The target is the human UPF0696 protein C11orf68.

Target sequence: EDGFTAEHLAAEAMAADMDPWLVFDARTTPATELDAWLAKYPPSQVTRYGDPGSPNSEPVGWIAVYGQGYSPNSGDVQGLQAAWEALQTSGRPITPGTLRQLAITHHVLSGKWLMHLAPGFKLDHAWAGIARAVVEGQLQVAKVSPRAKEGGRQVICVYTDDFTDRLGVLEADSAIRAAGIKCLLTYKPDVYTYLGIYRANRWHLCPTLYESRFQLGGSARGSRVLDRANNVELT

Starting binder: DPEELKDRLERLLERIVELAERALRAIKEGNPDEAEELIIYAIMSAKLIIWITDDEEIKRRAERALELLKEALRAIEAGDPKKAEEILREVIEEVRRLIEELK

Folding the sequences together gives this model.
């Protein structure tokens, strides 16, 4: 079933979540130390398993920056997962509205803008811009994957606290663009992640809620945002 | 980084073979629902390979395996398990050749 593919991807994500993270926490660390930290741990050089010659000798699951206003998610993830298991055996239809209602009911409302970049200067520069935006308060929390040996794209995740708050999600997109980021962004609510629902799933759900494309010389926002759930352009 | 990508690709390819072999067993045991689930997992593994590889030959062969897996799924849904078995055997053979080429 698509649940096995989601289970496989969830297991990979869980392994990264369980390994140590490299964290710059603005709640406890002066903002003036950010540039030194960024120089020490560029995501293109921090390796997943602590390769020789990298700045880290231990496995690193994620590199993260927490803003001054960051508060750990307090939603009822266990209740969400239990309700999801019950729903799957109930015979009721599973739709995007189902996932939205589960997220609201259990207060699992966070989501994230995602960007995928190849290792190197562009990735490190983009991450630095995002990290500064978090420390300066335009964004709340972000993380970036470390470098894998196979050289695939790395991902930057920029979190928002309520995917149902469309304005808040669009404001985060604007803050990302203000940091000079021009690549494709996709937005995924965390509810899909906690339930292990990825692109390929047996319910044909689309975990990507919004898609943002940079517009050269475009609107006041600097991007064109598509609502993938309703197939409606928002900008 | 080339070595790590090669290792990840090999693991995903080996997963496809394992899932396809289990699907064959499920079909022979008269359990088409289980076979469908296993084939769907194999499809998702093939899609991940296509996404992470930058090698055009590997991408092309993973796309072929993906199309064959979709055909096997359709055969099960159409109530033609013998056709699904033929397709799954072809997938296994093709993917094993690719694994050997990666060493």
């Amino acid at each position: 079933e698509d649940g096995f593919t989601a289970e496989h991807l969830a297991a990979e994500a869980m392994a990264a979540d369980m390994d140590p993270w490299l964290v710059f926490d603005a709640r406890t660390t002066p903002a003036t130390e950010l540039d030194a930290w960024l120089a020490k741990y560029p995501p293109s050089q921090v390796t997943r398993y602590g390769d020789p010659g990298s700045p880290n000798s231990e496995p690193v699951g994620w590199i993260a920056v927490y803003g001054q206003g960051y508060s750990p998610n307090s939603g009822d993830v266990q209740g969400l997962q239990a309700a999801w298991e019950a729903l799957q055996t109930s015979g009721r239809p599973i739709t995007p509205g189902t996932l939205r209602q589960l997220a609201i009911t259990h207060h699992v409302l966070s989501g994230k803008w995602l960007m995928h970049l190849a290792p190197g200067f562009k990735l490190d520069h983009a991450w630095a811009g995002i990290a500064r935006a978090v420390v300066e308060g335009q964004l709340q929390v972000a993380k970036v994957s470390p470098r894998a040996k196979e050289g695939g794209r790395q991902v930057i995740c920029v979190y928002t606290d309520d995917f149902t708050d469309r304005l808040g999600v669009l404001e985060a997109d604007s803050a990302i663009r203000a940091a000079g980021i021009k690549c494709l962004l996709t937005y995924k609510p965390d509810v899909y992640t906690y339930l292990g629902i990825y692109r390929a799933n047996r319910w044909h759900l689309c975990p990507t809620l919004y898609e943002s494309r940079f517009q050269l010389g475009g609107s006041a926002r600097g991007s064109r945002v598509l609502d993938r759930a309703n197939n409606v352009e928002l900008t | 980084d080339p070595e790590e990508l090669k290792d990840r690709l090999e693991r995903l390819l080996e997963r496809i073979v394992e899932l396809a072999e289990r699907a064959l067993r499920a079909i022979k045991e008269g359990n088409p629902d289980e076979a469908e689930e296993l084939i769907i997992y194999a499809i998702m593994s093939a899609k991940l390979i296509i996404w992470i590889t930058d090698d055009e030959e590997i991408k092309r062969r993973a796309e072929r395996a993906l199309e064959l897996l979709k055909e096997a799924l359709r055969a099960i849904e159409a109530g033609d398990p013998k056709k699904a078995e033929e397709i799954l055997r072809e997938v296994i053979e093709e993917v094993r050749r690719l694994i050997e080429e990666l060493k």

All structures and binding effects described here are computed predictions, not laboratory measurements.

## Mutant 1

Problem: The starting binder is the reference. What does changing its arginine 15 to leucine, in helix 1, do?

Solution: Predicted binding stays equally poor. Neither design docks convincingly, so there are no reliable contacts to compare, and the change is dropped.

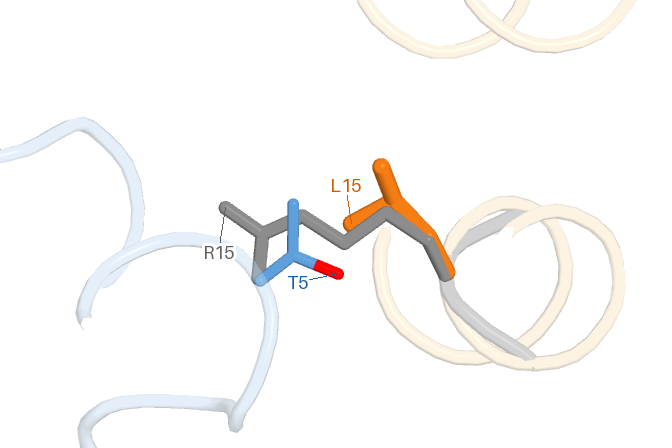
Arginine 15 to leucine with target Thr5, the old binder overlaid on the new pose (old side chain gray, new orange, target blue). Here and below, any dashes link polar atoms that lie close in one sampled model; the discussion ignores those that don't recur across predictions.

## Mutant 2

Problem: What if helix 2 changes methionine 44 to isoleucine and tryptophan 51 to glutamate?

Solution: The mutant is just as poor a predicted binder. Its placement remains uncertain, and the reference stays.

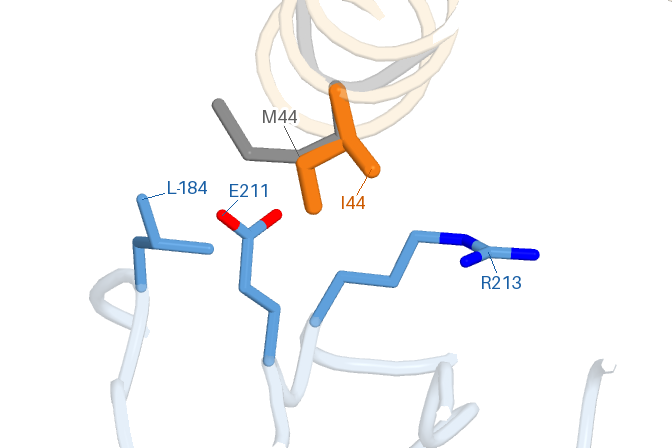
Methionine 44 to isoleucine, binders overlaid, with target Leu184, Glu211 and Arg213.

## Mutant 3

Problem: How does lysine 47 to phenylalanine, in helix 2, fare?

Solution: There is no predicted gain. Trading a charge for an aromatic ring does not by itself settle the binder on a site, and the change is dropped.

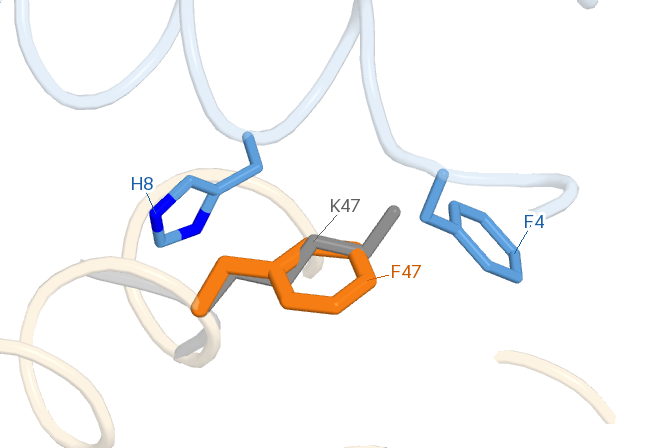
Lysine 47 to phenylalanine, binders overlaid, with target Phe4 and His8.

## Mutant 4

Problem: What follows from glutamate 18 to arginine in helix 1, with methionine 44 to isoleucine?

Solution: The modelled interaction is as poor as before. No dependable interface emerges, so neither change is kept.

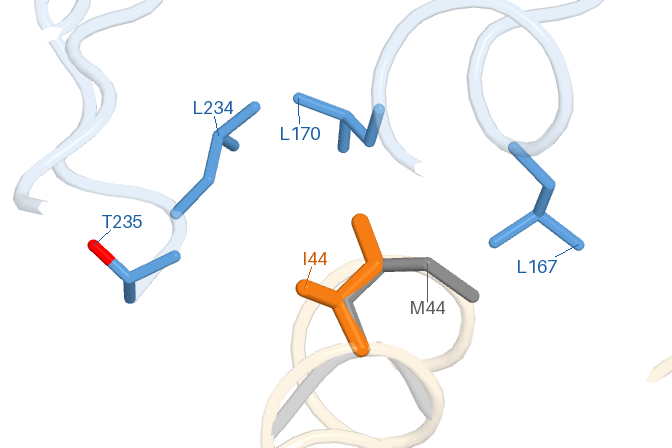
Methionine 44 to isoleucine, binders overlaid, with target Leu167, Leu170, Leu234 and Thr235.

## Mutant 5

Problem: What about arginine 8 to leucine in helix 1, with tyrosine 41 to lysine in helix 2?

Solution: Predicted affinity is no higher. The binding site is still undefined, and the starting design remains the reference.

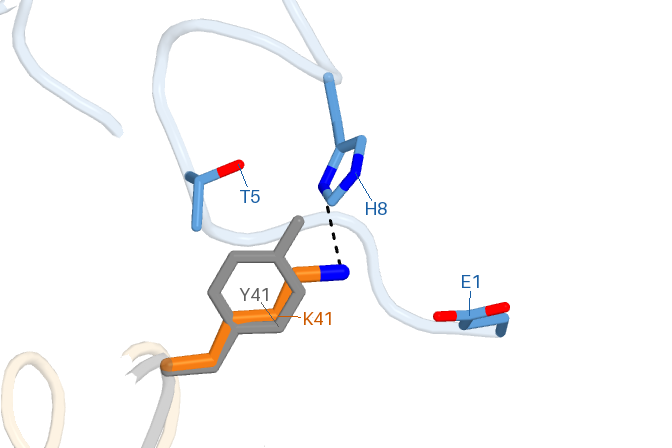
Tyrosine 41 to lysine, binders overlaid, with target Glu1, Thr5 and His8.

## Mutant 6

Problem: What results from combining arginine 15 to leucine with, in helix 2, isoleucine 43 to arginine, lysine 47 to tyrosine and tryptophan 51 to glutamate?

Solution: Predicted affinity is far higher, and this mutant becomes the reference. A defined interface appears. Binder Leu15 lies against the target's nonpolar Ala11, Met14 and Ala15, a patch that probably suits leucine better than arginine. Binder Arg43 hydrogen-bonds to target Gln81 and forms a salt bridge with Glu85.

Binder Tyr47, offering a ring and a hydroxyl, rests on target Gln81, Trp84, Glu85 and Leu195 and hydrogen-bonds to Glu85 and the Gln81 backbone. Binder Glu51 engages both the charge and backbone of target Arg202 and touches Trp203. No single change can take the credit, and Leu15 alone is insufficient in mutant 1.

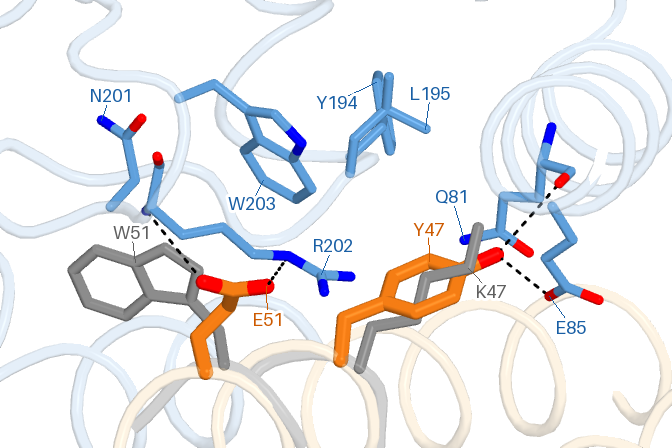
Lysine 47 to tyrosine and tryptophan 51 to glutamate, binders overlaid, with target Gln81, Glu85, Leu195, Arg202 and Trp203.

## Mutant 7

Problem: How does this reference respond to glutamate 37 to tryptophan and tyrosine 41 to lysine, both in helix 2?

Solution: The pair is predicted to impair binding and is dropped. Binder position 37 leaves target Met18 for Ser74, Val77 and Tyr194. Binder Lys41 makes a salt bridge with target Asp17, replacing tyrosine's hydrogen bond there, but loses the ring's contacts with Met14 and Met18. Salt bridges from binder Arg8 and Arg11 to target Glu7 and Glu12 also disappear. These losses plausibly outweigh the gains.

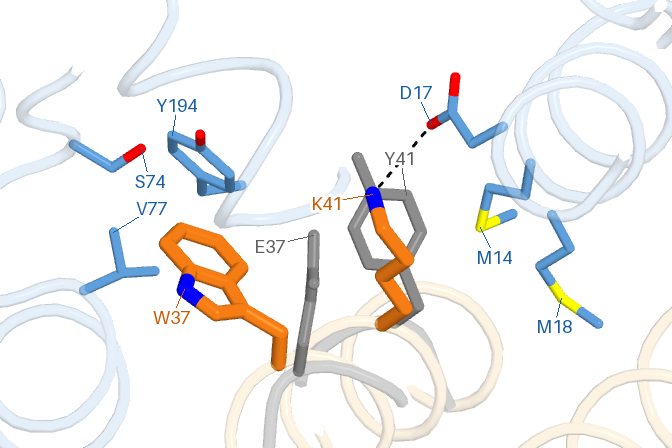
Tyrosine 41 to lysine and glutamate 37 to tryptophan, with target Met14, Asp17, Met18, Ser74, Val77 and Tyr194.

## Mutant 8

Problem: What is the effect of arginine 8 to leucine, methionine 44 to isoleucine and, in helix 3, alanine 62 to valine?

Solution: The modelled interaction gets stronger, and all three changes enter the reference. Binder Leu8 gives up arginine's salt bridge with target Glu7 but nestles against Phe4, Glu7 and His8. Binder Glu4 and Leu5 also reach target Phe4, so covering that ring may help. Binder Ile44 retains methionine's contacts with target Met14 and Tyr194 but not Thr193, while binder position 62 has no lasting contact before or after. The individual contributions remain unresolved.

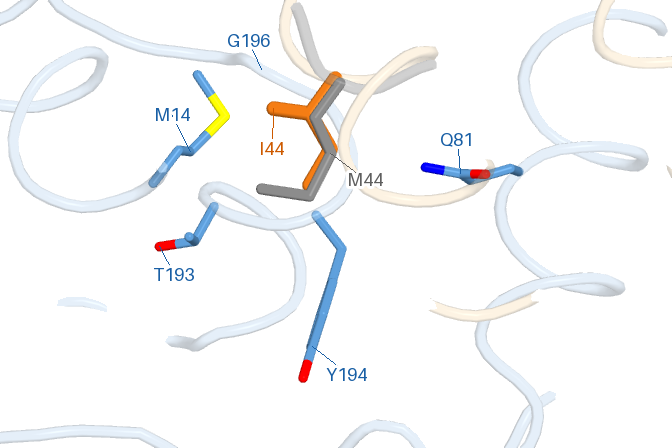
Methionine 44 to isoleucine, with target Met14, Gln81, Thr193, Tyr194 and Gly196.

## Mutant 9

Problem: What happens with glutamate 18 to arginine, leucine 48 to isoleucine in helix 2, and threonine 53 to leucine in a loop?

Solution: Predicted affinity is about the same, so the reference stays. Binder Arg18 gains a salt bridge with target Asp19, binder Ile48 reaches target Glu7, and the loop residue remains unengaged. Binder Leu12 and Leu15 lose target Ala11, perhaps offsetting the gains.

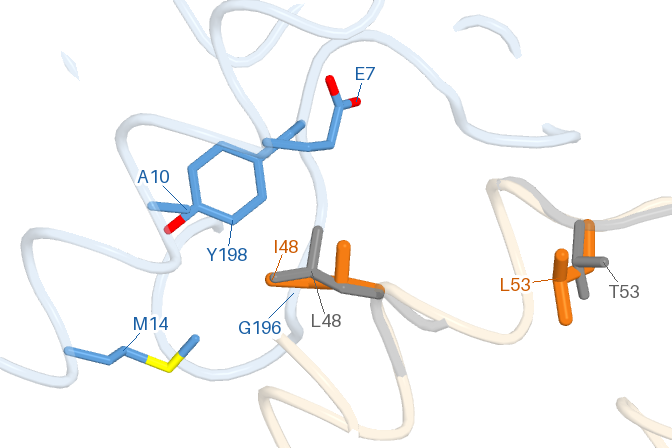
Leucine 48 to isoleucine and threonine 53 to leucine, with target Glu7, Gly196 and Tyr198.

## Mutant 10

Problem: What if helix 2 changes glutamate 37 to tryptophan, tyrosine 41 to lysine and serine 45 to isoleucine?

Solution: The mutant is a comparable predicted binder and is not kept. Binder Trp37 meets target Ser74 and Val77, and binder Lys41 again trades methionine contacts for a salt bridge with target Asp17. Binder Ile45 presses on target Met14, which serine only grazes. That may compensate for the missing ring, although the reference also differs from that of mutant 7.

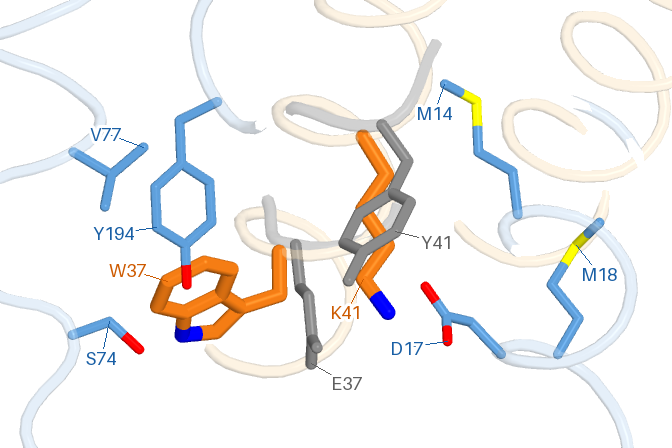
Tyrosine 41 to lysine and glutamate 37 to tryptophan, with target Met14, Asp17, Met18, Ser74, Val77 and Tyr194.

## Mutant 11

Problem: How do arginine 22 to tryptophan, in helix 1, and tyrosine 47 to asparagine fare together?

Solution: They bring a large predicted loss and are dropped. Binder Trp22 only brushes target Met18, forfeiting arginine's hydrogen bond to that backbone and its salt bridge with Asp19. Binder Asn47 still hydrogen-bonds to target Glu85 but loses the ring's packing against Gln81, Trp84, Glu85 and Leu195. At least one of the replaced side chains appears important, but the pair cannot show which.

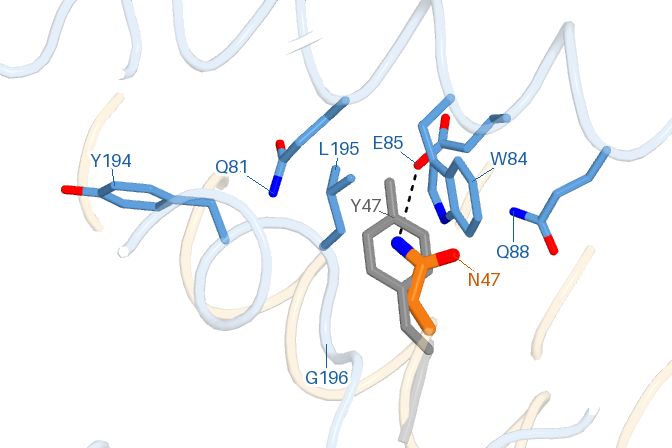
Tyrosine 47 to asparagine, with target Gln81, Trp84, Glu85 and Leu195.

## Mutant 12

Problem: What does leucine 48 to isoleucine do alone?

Solution: The modelled interaction is essentially unchanged, and the reference stays. Both side chains lie against target Gly196 and Tyr198, and isoleucine adds Glu7. The site seems to accept either of these similarly sized hydrophobic residues.

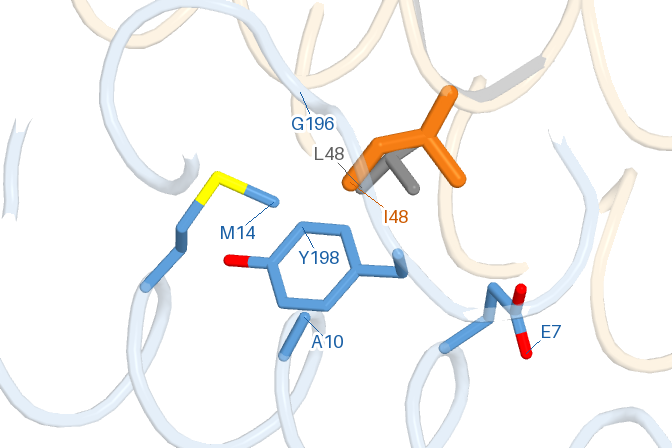
Leucine 48 to isoleucine, with target Glu7, Gly196 and Tyr198.

## Mutant 13

Problem: What comes of arginine 11 to lysine and glutamate 18 to arginine in helix 1, with glutamate 37 to tryptophan and isoleucine 52 to leucine in helix 2?

Solution: Predicted affinity holds roughly level, and nothing is carried forward. Binder Lys11 preserves the salt bridge with target Glu12, and binder Leu52 keeps target Phe4 while adding Glu7. Binder Arg18 pairs with target Asp19, and binder Trp37 covers target Ser74, Val77 and Tyr194. As in mutant 9, binder Leu12 and Leu15 lose target Ala11, which may cancel the additions.

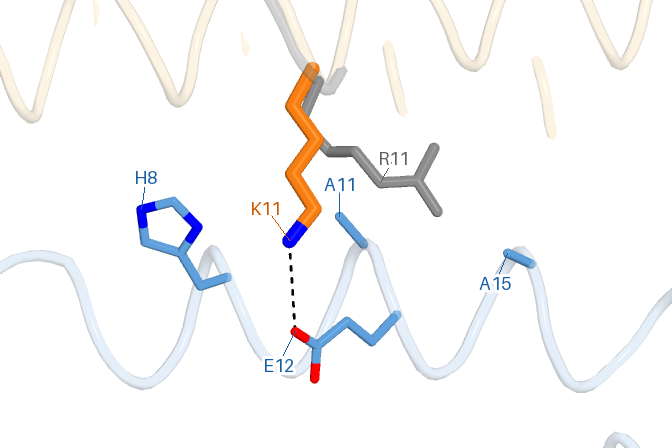
Arginine 11 to lysine, with target His8, Ala11, Glu12 and Ala15.

## Mutant 14

Problem: What results from glutamate 18 to arginine and leucine 19 to alanine in helix 1, with glutamate 37 to tryptophan, tyrosine 41 to lysine and leucine 48 to isoleucine?

Solution: This is a slightly better predicted binder and becomes the reference. Unlike the unengaged glutamate, binder Arg18 pairs with target Asp19, hydrogen-bonds to the Ala15 backbone and lies along Met18, though near the target's similarly charged Arg48. The smaller binder Ala19 largely withdraws from target Met18.

Binder Trp37 meets target Ser74 and Tyr194, binder Lys41 pairs with target Asp17, and binder Ile48 adds target Glu7. Binder Glu4 and Arg11 gain hydrogen bonds to target His8. The new arginine may replace methionine contact surrendered by leucine and tyrosine, but the small gain belongs to the whole combination.

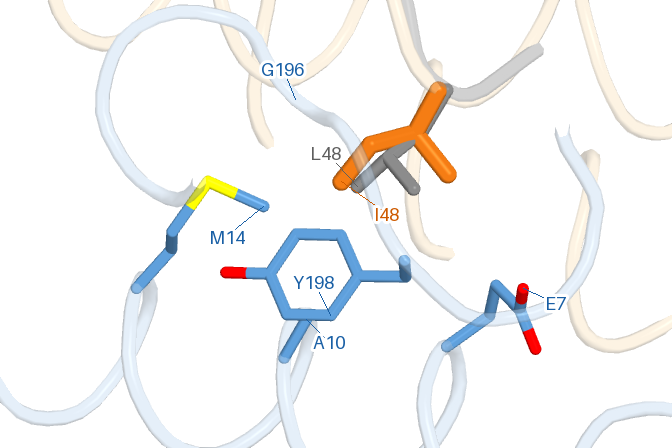
Leucine 48 to isoleucine, with target Glu7, Ala10, Met14, Gly196 and Tyr198.

## What the target wants

Mutant 14 is the best overall, with a confidently modelled interface and far higher predicted affinity than the start.

Final binder: DPEELKDLLERLLELIVRAAERALRAIKEGNPDEAEWLIIKARISAYIIIEITDDEEIKRRVERALELLKEALRAIEAGDPKKAEEILREVIEEVRRLIEELK

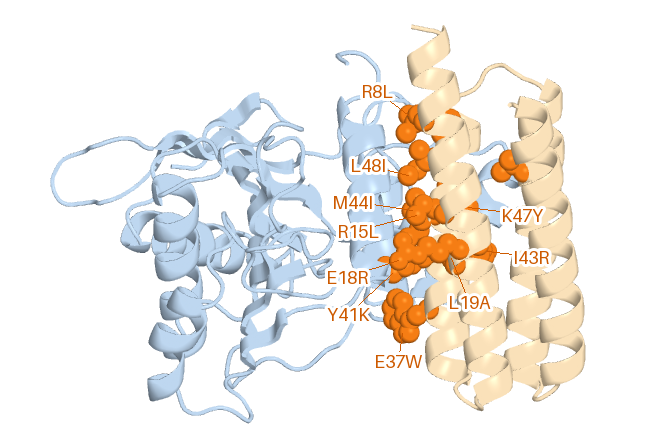
The final complex, target pale blue and binder pale orange, with side chains that differ from the start as orange spheres.

The predictions favor an interface carried by binder helices 1 and 2. On helix 1, they favor leucines at 8 and 15, facing target Phe4 and the Ala11, Met14 and Ala15 patch, with positive side chains at 11 and 22 facing target Glu12 and Asp19. On helix 2, they favor Arg43 and Tyr47 against the target's Gln81 to Glu85 stretch, and an acidic residue at 51 opposite target Arg202. Aliphatic side chains suit binder positions 44 and 48, against target Met14, Tyr194 and Tyr198.

Binder Arg18, Trp37 and Lys41 depend on context, since their added contacts do not reliably raise predicted affinity. The models argue against uncovering target Met14 and Met18 without compensation, and most strongly against giving up the binder's arginine at 22 and aromatic ring at 47 together.